A tryptophan near the C terminus of the ribosome-associated heat shock protein Hsp15, from Alphaproteobacteria, is the landmark of the site this nanobody addresses. Every structure here is a prediction, and every verdict on binding is computed from those models rather than measured.

Target sequence: MSDGGPSLRVDKWLWQARFFKSRTLAGKFVQTGKLHMDGETVTKAHHLVRPGDVLTFPQGPHMRVIQILALGTRRGPAPEARTLYEDLAPPQPKAKPGDNPDLPAPVALRERGSGRPTKTQRRALDKLREWD

Starting nanobody: EVQLVESGGGLVQPGGSLTLSCAASGFPIIGKIMAWYRQAPGKKRELVAGITAVGVTDYMDSVKGRFTISRDNAKNSVYLQMNSLRAEDTAVYYCATKYSEDGIDTVVWGQGTLVTVSS

Folding the sequences together gives this model.
């Protein structure tokens, strides 16, 4: 059975989605080991991503949690780039002094119990058996 | 300090229900796969349920349809709703996740919460 559906290198996708100004910068960032897919570290710039995958990485003062919606065909303008993903942890204004600093930024959570796992999500779930 | 703390365990009759909670501190759970494990006396620890960053779940066969894992990223917590409990569900239940620092992944375990299913 052939691989299910299209995929794209993570460095190219990050560049198309405008998280990095160049593909070279995206690739170097991936190689730092700060990019994760459902808790698994990704270090290879050519690692393949698919719609539905969730990327977690630092960007400036923020931790980004991004679900890929589409792979895209080019690095278009910012409104087009924003259609390629859903931001699950959009940046929030800094909390006032005295706010609870232990809580993460609010995220709108949709029920996902009937959704299909991506290859990465399935593999991560399967690997849970090895954590013990 | 990075930790997971389970709660909600206790004594329950067969057929009963119980909700376990797992609160994380020192790190956000958003973006992380979270899981519940259990260890019965004299047995190997086993995976009970897992949940991805976007809420995709998986369960061991013996608990499917009875247990539900869920997450609340705003409260930095994960839950296990246990219904139709059986004697064989008696165990210490643990919450776990991978925590990554400088490209190195480690598994963080909670201290556990005891669930006893008995008449």
């Amino acid at each position: 059975m052939s691989d299910g559906g299209p995929s794209l290198r993570v460095d190219k996708w990050l560049w198309q989605a405008r998280f990095f100004k160049s593909r070279t910068l995206a690739g170097k960032f991936v190689q730092t080991g700060k990019l994760h897919m459902d808790g698994e570290t990704v270090t290879k710039a050519h690692h393949l991503v698919r719609p539905g995958d969730v990327l977690t990485f630092p960007q400036g003062p923020h931790m980004r949690v991004i679900q890929i919606l589409a792979l895209g065909t080019r690095r278009g303008p910012a409104p087009e780039a924003r259609t390629l993903y859903e931001d699950l942890a959009p940046p929030q204004p800094k909390a006032k002094p005295g706010d609870n600093p232990d809580l993460p930024a609010p995220v709108a959570l949709r029920e996902r119990g009937s959704g299909r796992p991506t290859k990465t999500q399935r593999r991560a779930l399967d690997k849970l058996r090895e954590w013990d | 300090e990075v930790q997971l703390v389970e709660s909600g365990g206790g004594l329950v009759q067969p057929g009963g229900s119980l909700t376990l909670s797992c609160a994380a501190s020192g790190f956000p759970i958003i973006g992380k796969i979270m899981a519940w494990y259990r260890q019965a006396p004299g047995k190997k620890r086993e995976l009970v349920a897992g949940i991805t960053a976007v809420g995709v779940t998986d369960y061991m066969d013996s608990v499917k349809g009875r247990f539900t894992i869920s997450r609340d990223n705003a409260k930095n917590s994960v839950y296990l709703q246990m219904n139709s409990l059986r004697a064989e569900d008696t165990a210490v239940y643990y919450c776990a996740t991978k925590y990554s620092e400088d490209g190195i992944d480690t598994v963080v375990w909670g201290q556990g919460t005891l669930v006893t299913v008995s008449s």

Numbering runs sequentially along each chain, with no antibody scheme. At the start, target Trp131 is surrounded by binder Ile33, Tyr37, Ala96, Lys98, Val107 and Trp109. Target Leu125 and Leu128 extend this hydrophobic surface along a helix, while CDR3 hydrogen-bonds to target His36 and Thr41. Each mutant is built on the best design so far, the incumbent, and compared with it.

## Mutant 1: positions 96 and 100

With A96G and S100D, the nanobody is predicted to bind far more weakly, and the starting design stays. Binder Ala96 rests against target Trp131, and binder Ser100 hydrogen-bonds to target His36. The mutant cannot be placed reliably; losing a methyl beside the tryptophan or adding a charge beside the histidine could be responsible.

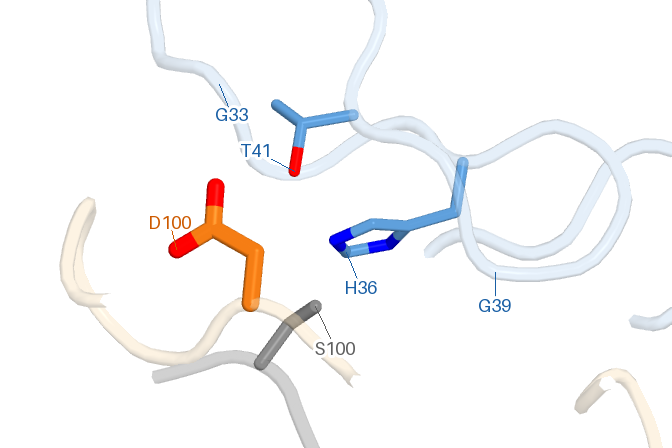
S100D laid onto the earlier pose near target His36 and Thr41, with the old side chain gray, the new one orange and target residues blue. Only one of the repeated predictions is pictured each time, with dashes for its possible hydrogen bonds; the text counts only contacts that most of the models share.

## Mutant 2: positions 28 and 97

P28A with T97L ranks worse and is dropped. Binder Pro28 has no stable target contact, and Thr97 only grazes target Trp131. The mutant's placement is uncertain, and these sparse contacts do not explain the loss.

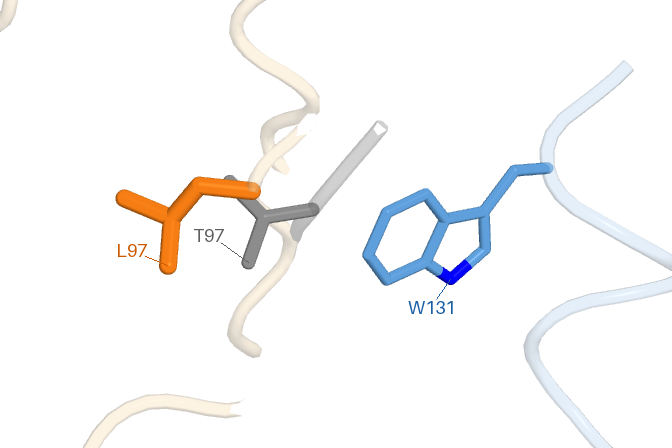
T97L beside target Trp131.

## Mutant 3: positions 55 and 56

G55S and V56F improve the modelled interface, and both carry forward. Binder Val56 meets target Pro117, whereas the phenylalanine spreads across target Gly113, Gly115, Arg116, Pro117 and Gln121. Binder Ser55 merely brushes target Arg112. Elsewhere, binder Val54 gains target Leu88, while binder Trp109 leaves target Trp131. The ring's broader coverage plausibly helps, though the serine may also shape CDR2.

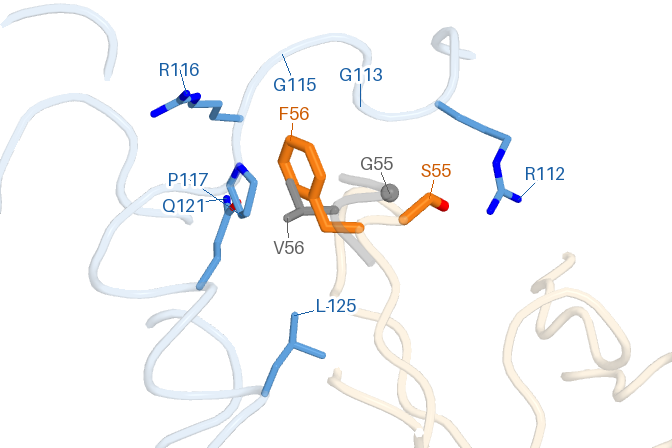
V56F and G55S with target Arg112, Gly113, Arg116, Pro117 and Gln121.

## Mutant 4: positions 51 and 100

Predicted affinity is far lower with I51A and S100L, so neither is kept. In the incumbent, binder Ser100 lies against target His36 and hydrogen-bonds to target Thr41, which a leucine side chain cannot do. Binder Ile51 hardly reaches target Leu125, but may support CDR2 from within. No dependable pose emerges to test either explanation.

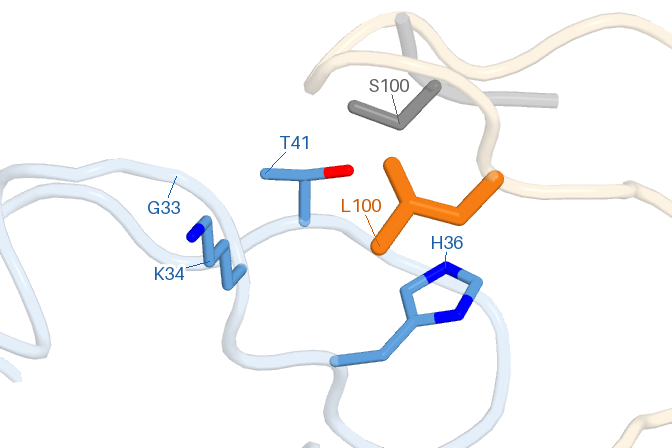
S100L among target Gly33, Lys34, His36 and Thr41.

## Mutant 5: positions 56 and 105

F56V with D105N is predicted to bind more weakly, and the incumbent stands. Of the phenylalanine's partners, valine retains only target Gln121. Binder Asp105 hydrogen-bonds to target Thr41, while asparagine only skims that loop, although it removes a like charge near target Glu40. Binder Gly31 also loses its backbone bond to target Thr56, and binder Asp58 its salt bridge to target Arg129. Either change could carry the cost.

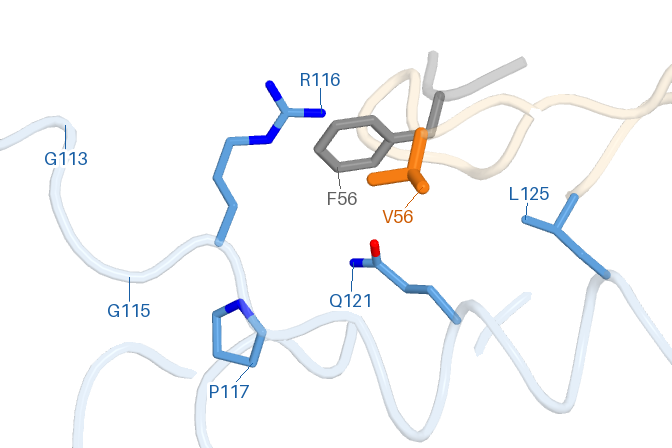
F56V against target Gly115, Arg116, Pro117 and Gln121.

## Mutant 6: positions 57 and 97

T57I and T97Y rank far worse and are discarded. The binder's threonines make only glancing contact, Thr57 with target Leu125 and Thr97 with target Trp131. The mutant has no trustworthy pose; tyrosine might crowd the base of CDR3, but the contacts offer no explanation.

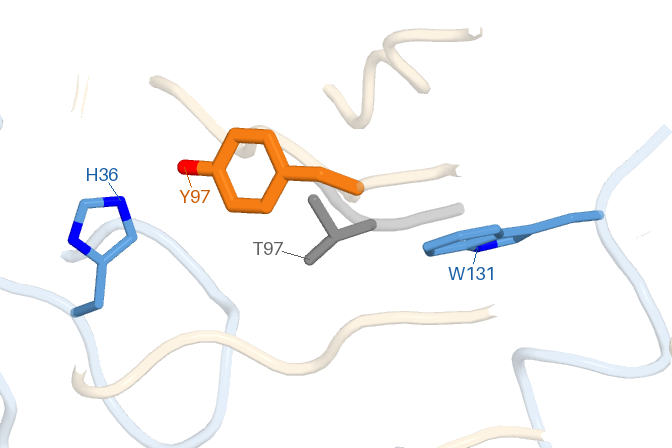
T97Y near target His36 and Trp131.

## Mutant 7: positions 56 and 58

F56V with D58Q is predicted to bind more tightly and becomes the incumbent. Binder Asp58 forms a salt bridge with target Arg129 but sits close to the negative target Asp126. Neutral glutamine hydrogen-bonds to that aspartate and keeps the packing against target Leu125.

Binder Val56 now fits against target Thr118, Gln121 and Arg122. Binder Thr52 gains a hydrogen bond to target Gln121, binder Arg45 meets target Asp132, and binder Ile33 trades target Leu125 for Asp38. Since F56V also appears in the weaker-ranked mutant 5, relief of repulsion at 58 is the likelier cause, though it is not isolated.

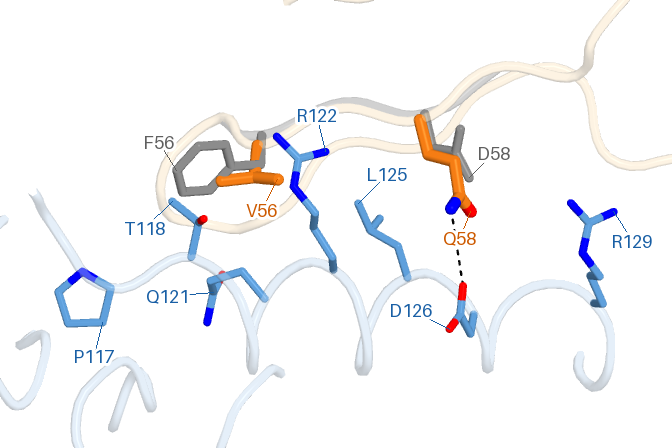
F56V and D58Q along target Thr118, Gln121, Arg122, Leu125, Asp126 and Arg129.

## Mutant 8: positions 58 and 102

The modelled interface deteriorates sharply with Q58D and D102G, and both are rejected. Binder Asp58 recovers the salt bridge to target Arg129 but again faces target Asp126. The pose shifts, parting binder Arg45 from target Asp132 and breaking the bond between binder Thr52 and target Gln121. Binder position 102 has no lasting contact in either form. The repulsion seems to outweigh the salt bridge, although glycine could also loosen CDR3.

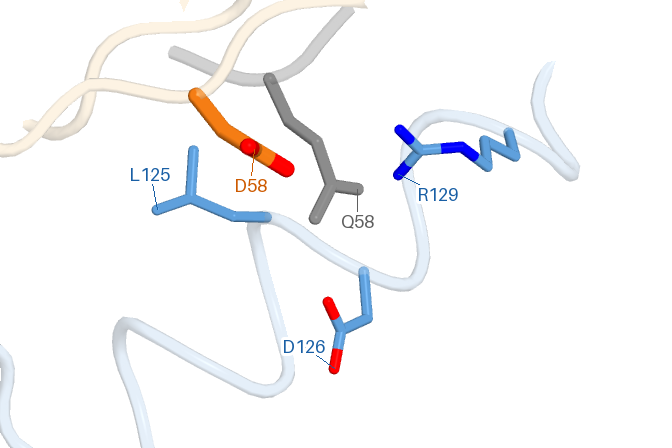
Q58D beside target Leu125, Asp126 and Arg129.

## Mutant 9: positions 33 and 52

I33K and T52L lower predicted affinity greatly, leaving the incumbent in place. Binder Ile33 nestles against target Asp38, Ala124, Leu128 and Trp131, a mostly nonpolar setting that probably suits lysine poorly. Leucine at 52 lacks the hydroxyl that threonine offers target Gln121. With the mutant's position unresolved, both remain suspects.

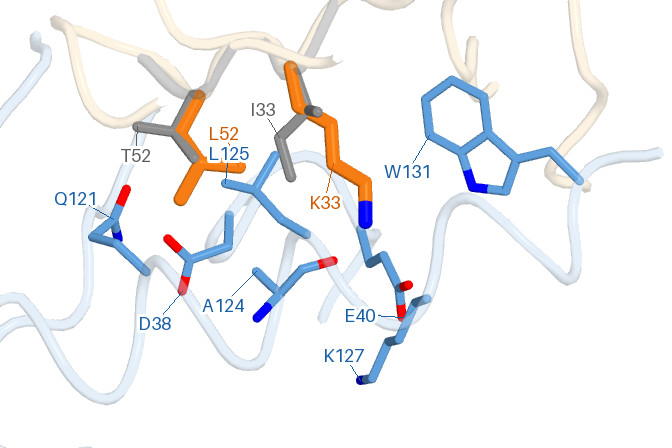
I33K and T52L laid onto the earlier pose, with target Asp38, Gln121, Ala124, Leu125 and Trp131.

## Mutant 10: positions 35 and 50

A35V with G50D ranks far worse and is set aside. Binder Ala35 sits against target Leu128, and binder Gly50 lightly touches target Leu125 and Leu128. These small residues probably leave room for the helix. No reliable complex is predicted, but valine may crowd that space, and aspartate would put a charge against the leucines.

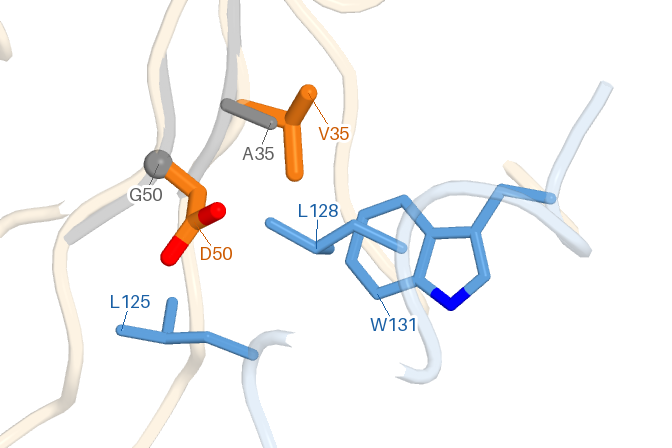
G50D and A35V laid onto the earlier pose, with target Leu125, Leu128 and Trp131.

## Mutant 11: positions 54 and 105

The mutant carrying V54T and D105Y is predicted to bind much more weakly and is not retained. Binder Val54 contacts target Leu88 and Gln121, while binder Asp105 hydrogen-bonds to the backbone and side chain of target Thr41. The new pose is uncertain. Threonine brings polarity to a packing position, and tyrosine is unlikely to reproduce the compact carboxylate's bonds.

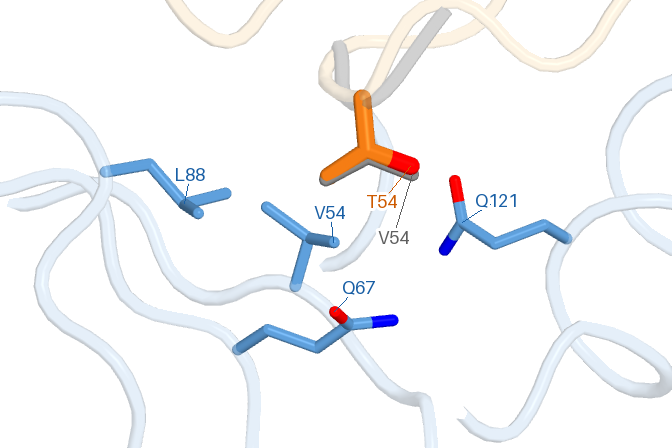
Binder V54T laid onto the earlier pose, with the target's Val54, Gln67, Leu88 and Gln121.

## Mutant 12: positions 56 and 105

With V56S and D105G, predicted affinity is far lower, and the incumbent holds. Serine offers less nonpolar surface than valine to target Thr118, Gln121 and Arg122, and glycine removes the side chain that engages target Thr41. Both losses may matter, though the mutant yields no credible pose to inspect.

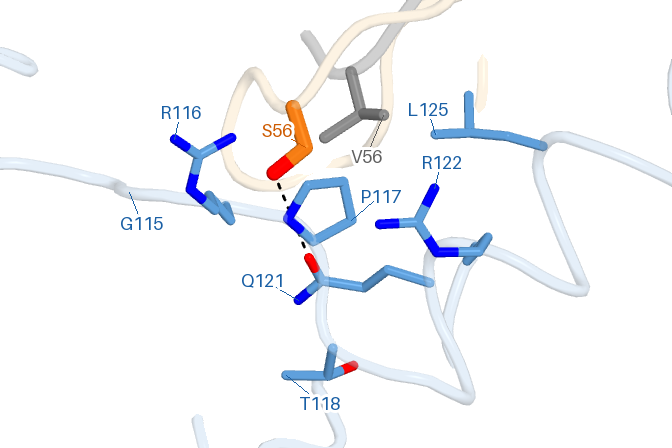
V56S near target Pro117, Thr118, Gln121 and Arg122.

## Mutant 13: positions 102 and 103

D102N and G103N raise predicted affinity, and both join the incumbent. Binder Gly103 has no consistent partner, but asparagine there hydrogen-bonds to the backbone of target Thr32 and lies against target Gly33. Binder residue 102 stays without a steady contact. The new foothold is the natural explanation, although removing a charge or stiffening the loop may contribute.

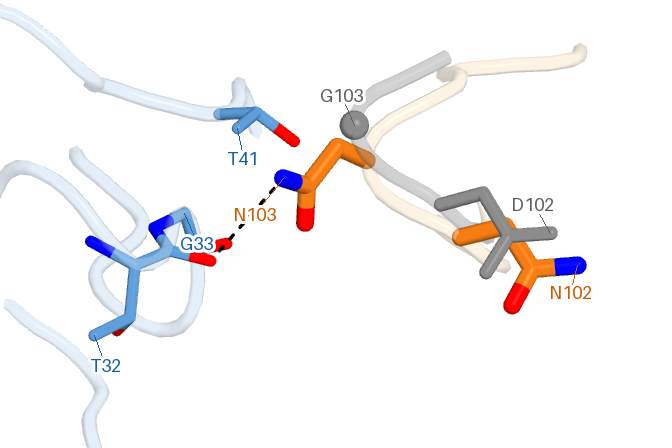
G103N and D102N with target Thr32, Gly33 and Thr41.

## Mutant 14: positions 97 and 105

Under T97F and D105K, the modelled interface deteriorates severely, so neither carries forward. Binder residue 105 abandons target Glu40 and Thr41 for Trp131, with no salt bridge forming to the glutamate. Binder Phe97 makes no steady contact. Although binder Ser100 gains a backbone hydrogen bond with target Thr41, the core loosens: binder Ile33 loses target Trp131, while target Leu128 loses its packing with binder Ala35 and its hydrogen bond from binder Tyr37.

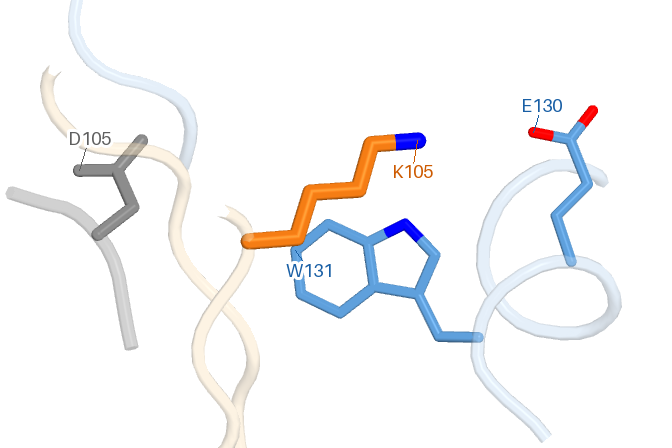
D105K near target Glu130 and Trp131, with the old binder laid onto the new pose.

## Mutant 15: positions 57 and 97

T57V with T97I ranks far worse, and the incumbent remains. Binder residue 57 loses its faint touch on target Leu125, while residue 97 still grazes target Trp131. The larger differences are indirect: binder Thr52 no longer hydrogen-bonds to target Gln121, binder Val54 leaves that glutamine, and binder Val56 slips from target Thr118 to Pro117. One or both threonines may help position the loops.

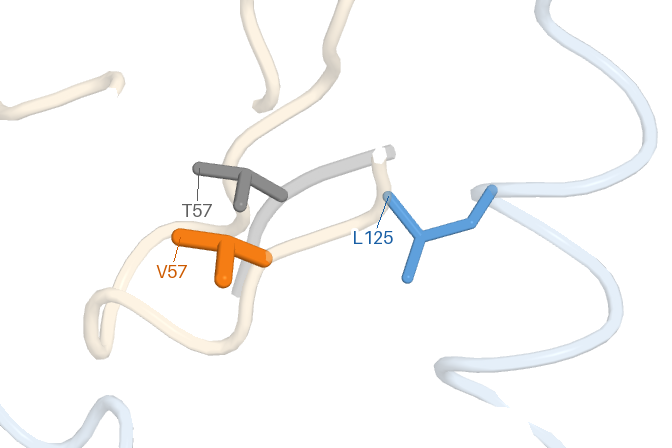
T57V beside target Leu125.

## Mutant 16: positions 103 and 105

N103G and D105S give a nanobody predicted to bind far more weakly, and both are dropped. Glycine gives up target Thr32 and Gly33, and serine gives up target Glu40 and Thr41. Neither finds another stable partner, which suggests that this stretch of CDR3 has lost its polar anchoring.

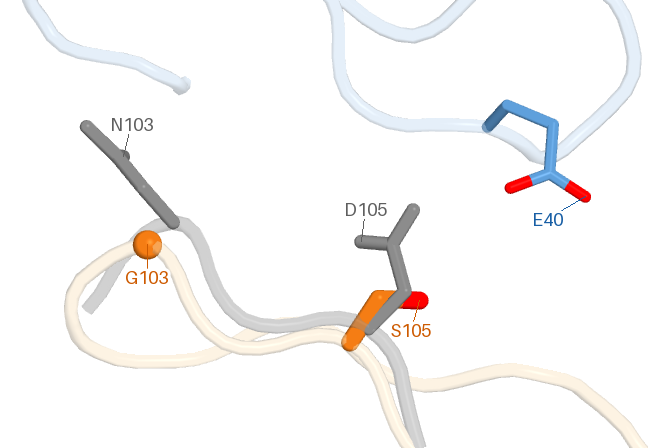
D105S and N103G near target Glu40, with the old binder laid onto the new pose.

## The resulting design

Mutant 13 is the best overall and ranks far better than the start, with a moderately confident predicted interface. It carries G55S, D58Q, D102N and G103N; position 56 has returned to valine.

Final sequence: EVQLVESGGGLVQPGGSLTLSCAASGFPIIGKIMAWYRQAPGKKRELVAGITAVSVTQYMDSVKGRFTISRDNAKNSVYLQMNSLRAEDTAVYYCATKYSENNIDTVVWGQGTLVTVSS

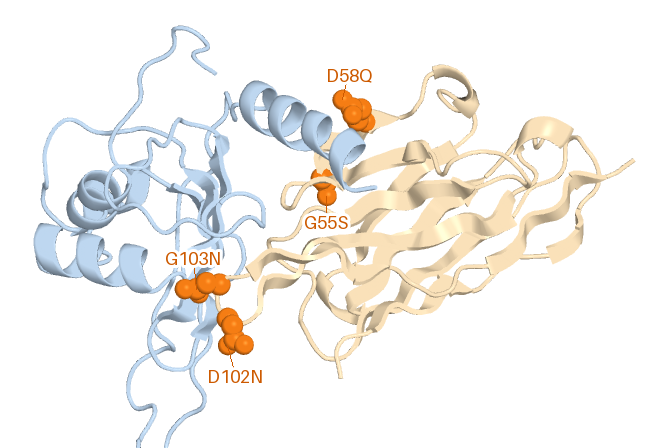
The whole final complex, with the target pale blue, the binder pale orange and side chains that differ from the start as orange spheres.

## What Hsp15 wants from a binder

The predictions favor a close hydrophobic cradle for target Leu128 and Trp131, built from binder Ile33, Ala35, Tyr37, Leu47, Ala96 and Val107, with Gly50 leaving room. Along the same helix, they favor binder Thr52 bonding to target Gln121, nonpolar side chains at 54 and 56, and a neutral amide at 58 facing target Asp126. In CDR3, they favor short polar groups: binder Ser100 for target His36 and Thr41, binder Asn103 for the backbone of target Thr32, and binder Asp105 for target Thr41.

Because the changes come in pairs, these individual preferences are inferences. Still, every mutant that replaces binder Asp105, Ser100, Thr57 or Thr97 ranks worse, even though the threonines hardly meet the target. The models favor keeping those residues, and avoiding charge at binder positions 33 and 50, extra bulk against target Leu128, and an acid beside target Asp126.